# Shaping a minibinder for a stress-response A/B barrel protein

The binder covers a patch of helices and neighboring strands on the stress-response A/B barrel domain-containing protein from Rhodobacterales. This surface mixes alanines and larger aliphatic residues with polar and charged side chains.

Target sequence: MIRHCVMLRLRPDHDPAELAAVMHGLDQVAARLPGCSAFVHGRNRDFEAKSPDHPYGFTLDFTSEPDLQRYAADDAHRRLGARLVALCVGGADGILVFDLEGPDPAG

Starting binder, a helical minibinder of 84 residues: GESEEELKYSKFFAKIRVFNLLRRGLITKEKLKEAFEIIEKLKSEEEVKEYIEKLMKNLEKVDKEEAKKYIKENAEEYAQFYTF

Structure prediction before any mutation:
């Protein structure tokens, strides 16, 4: 299982309604695509004061790398990506992505 | 079929990775163009994986501001590779 983690360097003046719309759209993409699950989004509580530049993020899980590749190529996801870039300081440079390898689902 | 579609996704994802290397100042725009042409001609997911692994072993240090200028001048062409 792959946990795809995305942290956003949101512009201070971003439109919260647009952010919410993009998050909703991504939730719908994750619900539609095979091998995608566990979409979560929200504020970075930053309890240890280590990541003040990335106040918001989302995660979702993929059963396999091919499932993540399919998500990356999805047209709806790519259009939402353009909208997300517009919300961030430095555009795409303000988006931090990491992929965590987790255990396979219990079978 | 499904194998053909999976190869298509593998190639697209490989191009995302190469584009991000350009953005990070780790390859030149000439290398990016070469890599895109090579990737399109590969015939299997294994070949794509092997090509990317070889590319990752031969990174260079390049001026990030030159890369940003190139991307901005060609924004329509590369817009599809901004994914997350």

All structures and outcomes here are computed, and none has been checked by experiment. Each design applies one or more replacements in the binder to the best design so far.

## Design 1: Tyr9Ala

Q: Tyr9, in the binder's first helix, rests against target Gln69, Arg70 and Ala73. What follows when Tyr9Ala removes its ring?

A: The modelled interaction is about the same, and Tyr9 stays. Ala9 meets target Glu65, Pro66 and Gln69. Binder Glu5 gains a salt bridge to target Arg70, while binder Phe13 and Thr83 lose touch with target Ala72 and His77, respectively. Such gains and losses may cancel.

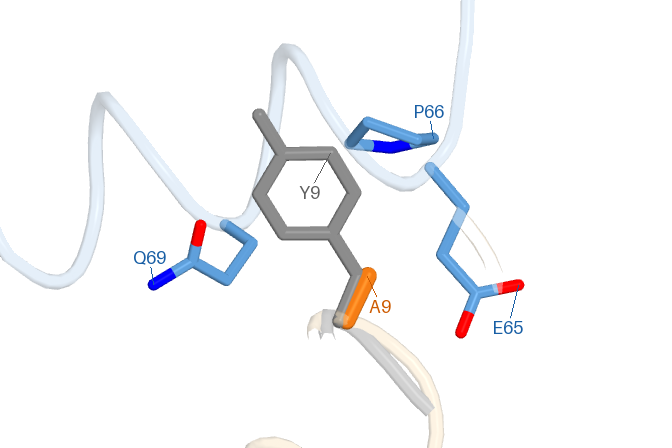
Tyr9Ala near target Glu65, Pro66 and Gln69, with the old side chain in gray (laid onto the new pose), the new one in orange and target residues in blue. Dashes in these pictures mark polar contacts in a single prediction; a bond that most other predictions lack is treated as absent in the text.

## Design 2: Val18Thr

Q: Binder Val18, in helix 1, makes no lasting contact with the target. Does Val18Thr matter?

A: The predicted effect is neutral, so valine remains. Threonine adds a hydroxyl within a similar branched shape, but it also stays off the target, which probably explains the result.

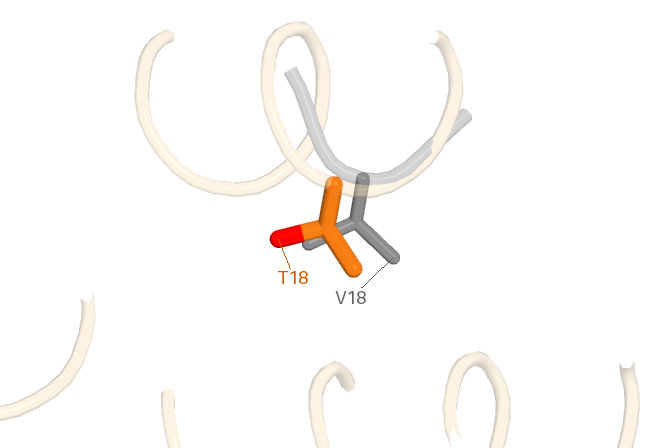
Val18Thr, with no target residue close enough to be drawn.

## Design 3: Gln80Arg

Q: Gln80, in the binder's fourth helix, only grazes target Arg78. How does Gln80Arg fare?

A: The calculation has no clear preference, and the replacement is set aside. Binder Arg80 lies more fully against target Arg78, but repulsion between like charges may offset the added contact.

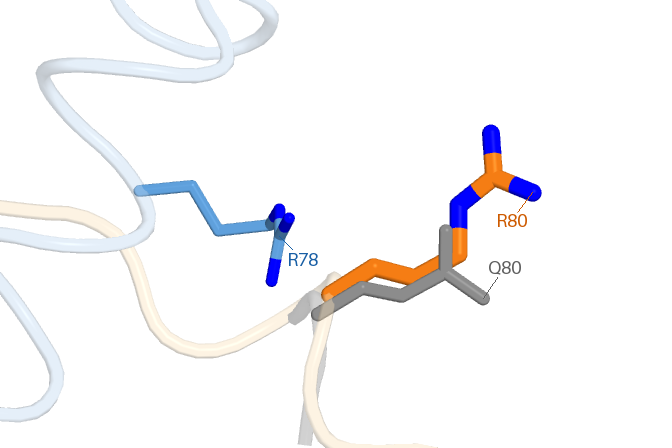
Gln80Arg beside target Arg78.

## Design 4: Tyr9Asn

Q: Binder Tyr9 still spans target Gln69, Arg70 and Ala73. What does Tyr9Asn do?

A: The modelled interaction gets stronger, and Asn9 is carried forward. It touches only target Gln69, so broader contact is not the explanation. A compact amide may suit this polar spot better than an aromatic ring does.

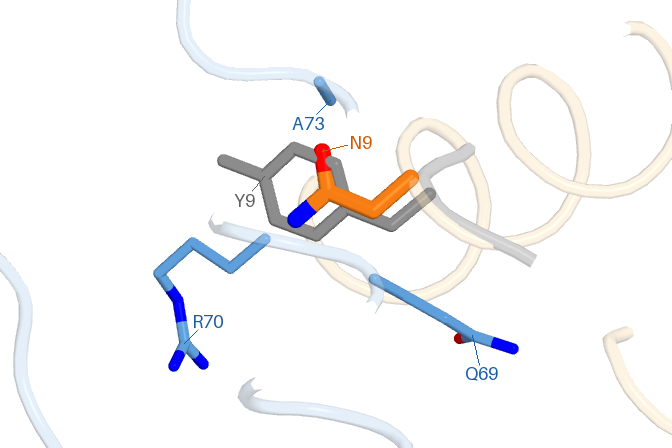
Tyr9Asn with target Gln69, Arg70 and Ala73.

## Design 5: Phe13Leu, Arg23Ile and Phe84Tyr

Q: In binder helix 1, Phe13 lies against target Leu68, Gln69 and Ala72, and Arg23 forms a salt bridge with target Asp93. The binder's last residue, Phe84, makes backbone hydrogen bonds with target Tyr71 and His77 and nestles among Gly81, Leu84, Val85, Ala92 and Ile95. What comes of combining Phe13Leu, Arg23Ile and Phe84Tyr?

A: The combination is strongly disfavored by the calculation and is dropped. The binder can no longer be placed reliably. Losing a ring, losing a charge pair or bringing a hydroxyl into a hydrophobic pocket could each contribute.

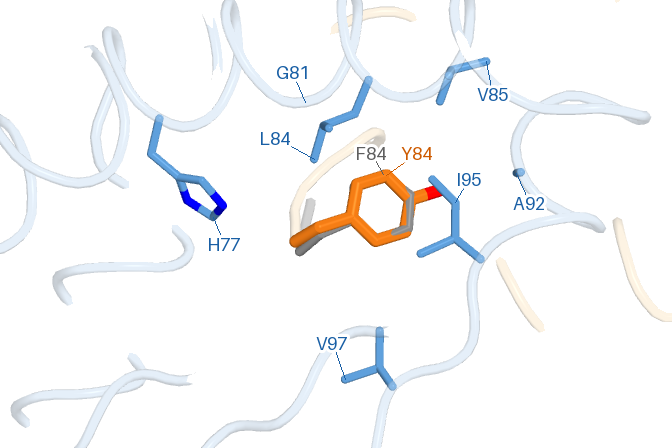
Phe84Tyr among target His77, Gly81, Leu84, Val85, Ala92, Ile95 and Val97.

## Design 6: Arg17Gln

Q: Binder Arg17, in helix 1, has no consistent partner on the target. What is the effect of Arg17Gln?

A: The predicted effect is positive, and Gln17 joins Asn9 in the best design so far. The replacement removes a positive charge, but glutamine has no consistent partner either, so the contacts do not explain the gain.

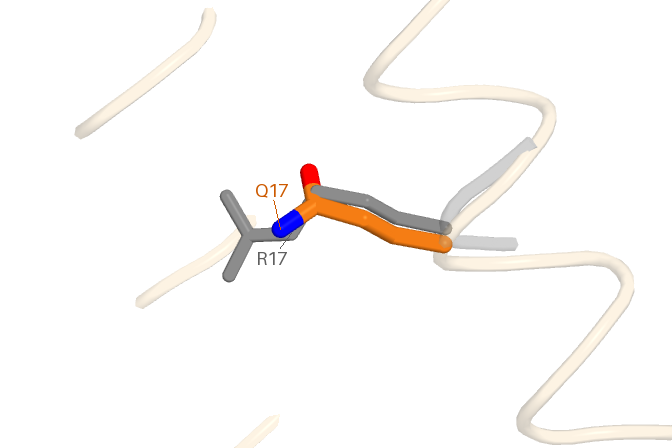
Arg17Gln, with no target residue near enough to show.

## Design 7: Phe12Trp, Ile16Ser and Thr83Leu

Q: On binder helix 1, Phe12 covers target Ala72, Ala73 and Arg78, while Ile16 brushes target Ala72. Thr83, in the binder's terminal loop, touches target His77. How do Phe12Trp, Ile16Ser and Thr83Leu fare together?

A: The modelled interaction gets much weaker, and none is kept. No dependable binding arrangement emerges. Tryptophan or leucine may crowd the target helix, or serine may remove nonpolar support, but these effects cannot be separated.

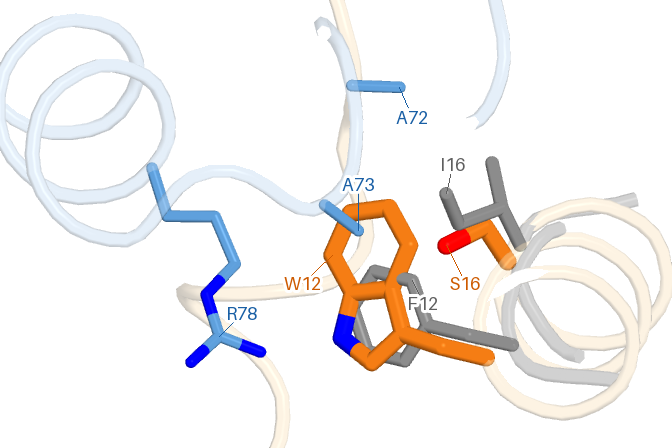
Phe12Trp and Ile16Ser near target Ala72, Ala73 and Arg78.

## Design 8: Asn9Asp, Phe12Gln and Phe13Met

Q: Binder Asn9 touches target Gln69. Binder Phe12 and Phe13 together cover target Leu68, Gln69, Ala72, Ala73 and Arg78. What happens with Asn9Asp, Phe12Gln and Phe13Met?

A: The predicted effect is strongly negative, so all three are discarded. The binder's position becomes too uncertain to assign contacts. Removing two adjacent rings plausibly dismantles a nonpolar contact surface, although the new charge at position 9 may also matter.

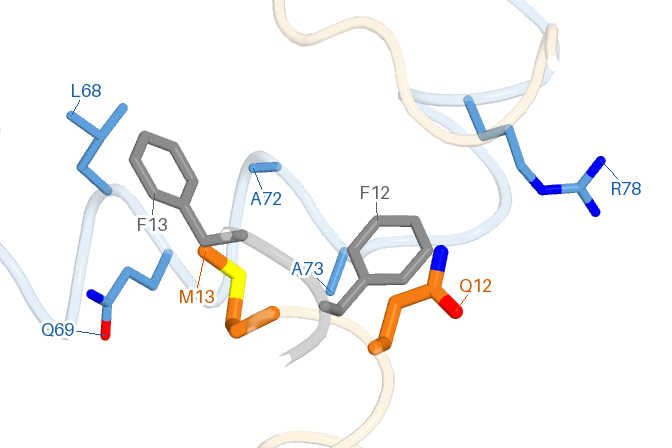
Phe13Met and Phe12Gln with target Leu68, Gln69, Ala72, Ala73 and Arg78.

## Design 9: Phe12Tyr, Phe13Glu and Phe84His

Q: Binder Phe12 and Phe13 both meet the helix bearing target Ala72, and binder Phe84 occupies the pocket lined by target Leu84, Val85 and Ile95. What results from Phe12Tyr, Phe13Glu and Phe84His?

A: The calculation heavily disfavors this design, which is dropped. It yields no trustworthy placement on the target. All three side chains become more polar, and burying them may cost too much hydration, though no single one can be blamed.

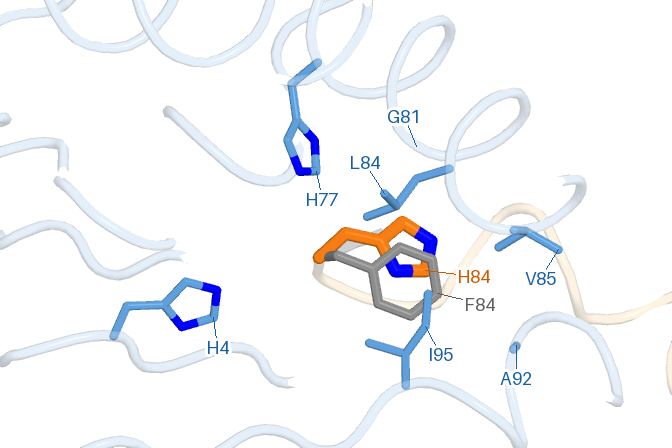
Phe84His among target His4, His77, Gly81, Leu84, Val85, Ala92 and Ile95.

## Design 10: Asn9Ala

Q: Binder Asn9 sits against target Gln69. How does Asn9Ala compare?

A: The modelled interaction gets weaker, and Asn9 stays. Alanine touches target Arg70 instead of Gln69. Since alanine earlier only matched tyrosine, the advantage of asparagine probably involves its amide as well as any benefit of smaller size.

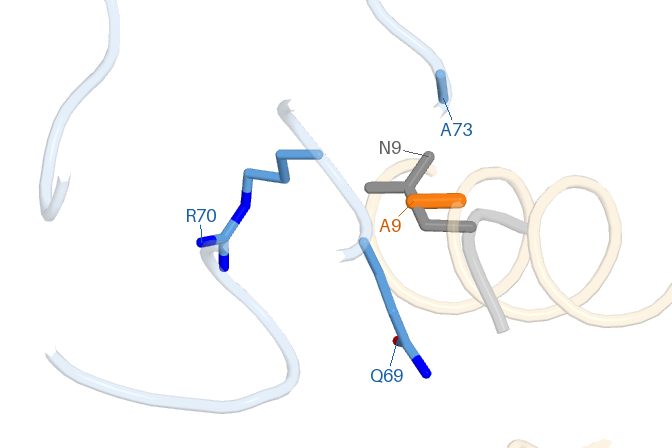
Asn9Ala near target Gln69, Arg70 and Ala73.

## Design 11: Phe13Tyr

Q: Binder Phe13 contacts target Leu68, Gln69 and Ala72. What does adding a hydroxyl through Phe13Tyr do?

A: It is favored by the calculation, and Tyr13 is adopted. The ring keeps the same partners, while binder Phe84 loses contact with target Gly81. The hydroxyl may suit the polar surroundings, but no new hydrogen bond appears to account for the gain.

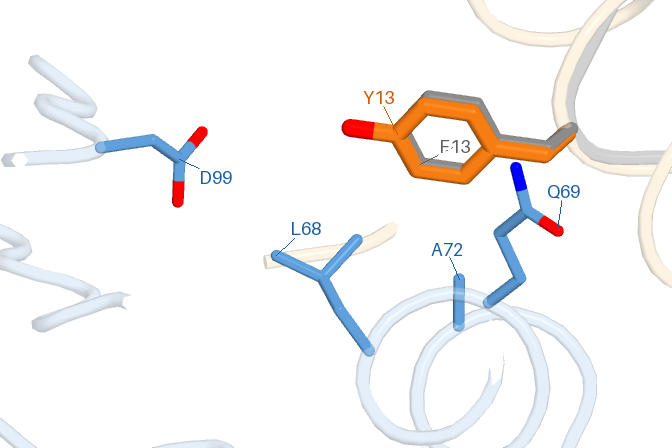
Phe13Tyr with target Leu68, Gln69, Ala72 and Asp99.

## Design 12: Asn9Phe

Q: With Tyr13 in place, binder Asn9 still meets target Gln69. What follows from Asn9Phe?

A: The predicted effect is negative, so asparagine is retained. Phenylalanine reaches target Gln69, Arg70 and Ala73, just as the original tyrosine does. Both rings trail asparagine, suggesting that a small polar group is worth more here than wide coverage.

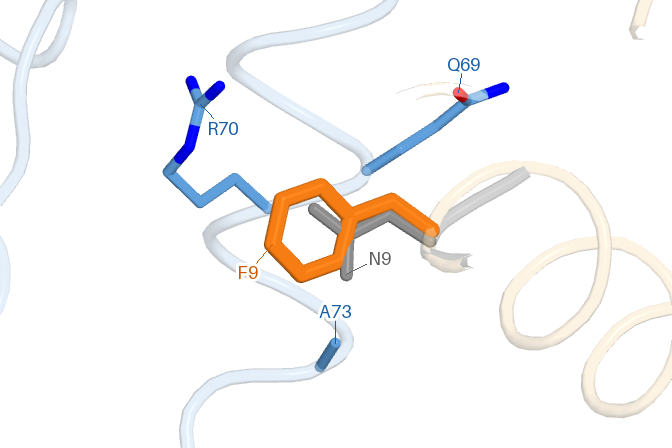
Asn9Phe beside target Gln69, Arg70 and Ala73.

## Design 13: Lys41Thr

Q: Lys41, in the binder's second helix, has no regular contact with the target. Does Lys41Thr make a difference?

A: The modelled interaction is essentially unchanged, and lysine stays. Threonine likewise finds no partner, presumably because this position lies away from the interface.

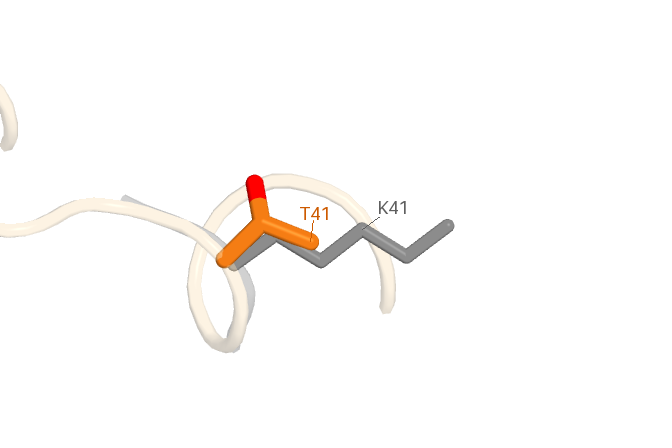
Lys41Thr, with no target residue within drawing distance.

## Design 14: Glu6Leu, Ser10Ala and Thr83Val

Q: In binder helix 1, Glu6 skims target Pro66 and Arg70, and Ser10 just reaches target Gln69. Binder Thr83 rests on target His77 and Arg78. What do Glu6Leu, Ser10Ala and Thr83Val do together?

A: The modelled interaction gets stronger, and all three are carried forward. Leu6 and Ala10 keep the same faint contacts, while Val83 meets target Ala72 and His77. Valine may offer a better nonpolar fit at threonine's size, and leucine and alanine may steady the helix, but the credit belongs to the set.

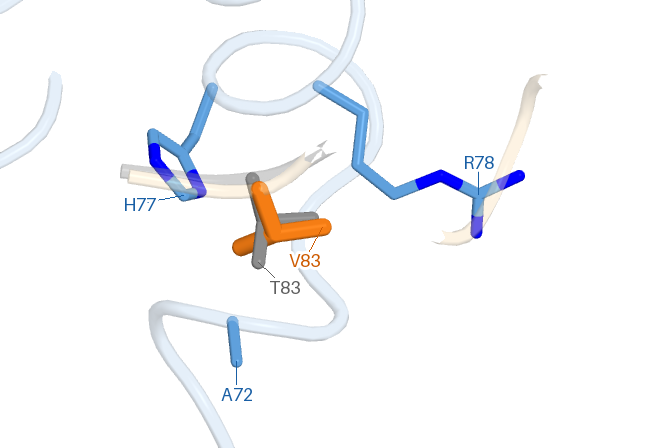
Thr83Val with target Ala72, His77 and Arg78.

## Design 15: Tyr82Leu

Q: Tyr82, in the binder's terminal loop, leans on target Ala92. How does Tyr82Leu fare?

A: The predicted effect is roughly neutral, and Tyr82 remains. Leucine only brushes target Gly81 and Ala92. Binder Arg23 now touches target Ala92 and hydrogen-bonds to its backbone, and binder Gln80 hydrogen-bonds to target Arg78, perhaps compensating for the lost ring.

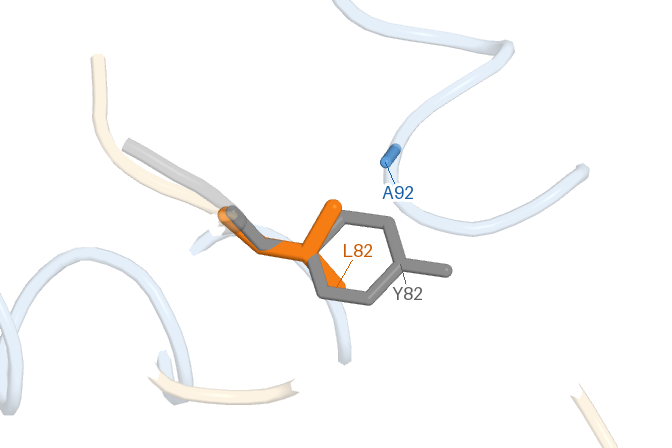
Tyr82Leu beside target Ala92.

## Design 16: Ile16Val, Arg24Ser and Glu45Pro

Q: In binder helix 1, Ile16 grazes target Ala72 and Arg24 has no lasting target contact. Glu45, in binder helix 3, lightly touches target Pro66. What comes of Ile16Val, Arg24Ser and Glu45Pro?

A: The calculation favors the trio, and it is kept. None of the new residues holds a contact with the target, although binder Phe84 regains target Gly81. The binder may settle a little differently, but the contacts leave the cause unclear.

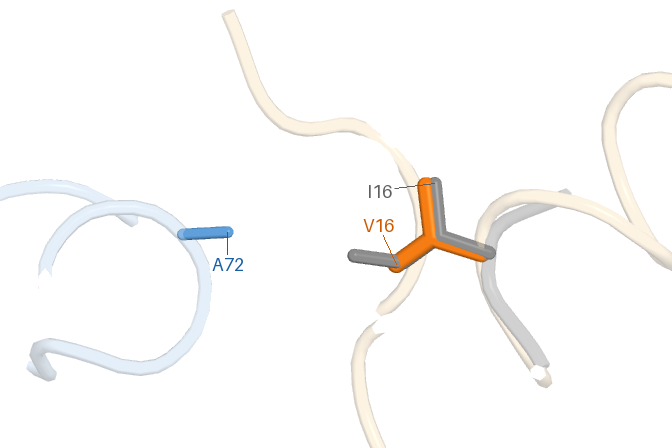
Ile16Val near target Ala72.

## The resulting binder

Design 16 is the best overall, with a modelled interaction far stronger than that of the starting binder. It carries Glu6Leu, Tyr9Asn, Ser10Ala, Phe13Tyr, Ile16Val, Arg17Gln, Arg24Ser, Glu45Pro and Thr83Val.

Final sequence: GESEELLKNAKFYAKVQVFNLLRSGLITKEKLKEAFEIIEKLKSPEEVKEYIEKLMKNLEKVDKEEAKKYIKENAEEYAQFYVF

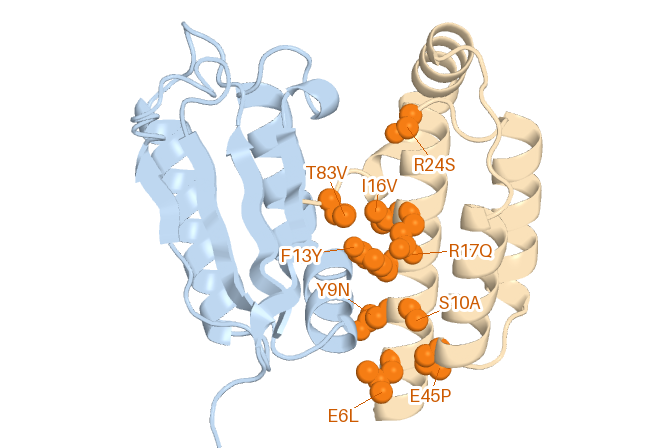
The whole final complex, with the target in pale blue, the binder in pale orange and side chains that differ from the start as orange spheres.

## What this target wants from a binder

Along binder helix 1, the predictions favor neighboring aromatic rings: Phe12 over target Ala72, Ala73 and Arg78, and tyrosine in preference to phenylalanine at position 13, over target Leu68, Gln69 and Ala72. At position 9, beside target Gln69, they favor the small polar asparagine over alanine or a ring.

In the binder's terminal loop, the favored design places Phe84 against target Gly81, Val85, Ala92 and Ile95, with backbone hydrogen bonds to target Tyr71 and His77. A compact valine fits binder position 83, and position 82 accepts tyrosine or leucine. Binder Glu5, Arg23 and Lys49 add modelled salt bridges to target Arg70, Asp93 and Glu65, respectively.

The predictions argue against changing several central contacts at once. Every design that replaces binder Phe12 or Phe84 is strongly disfavored, although neither residue is ever replaced alone.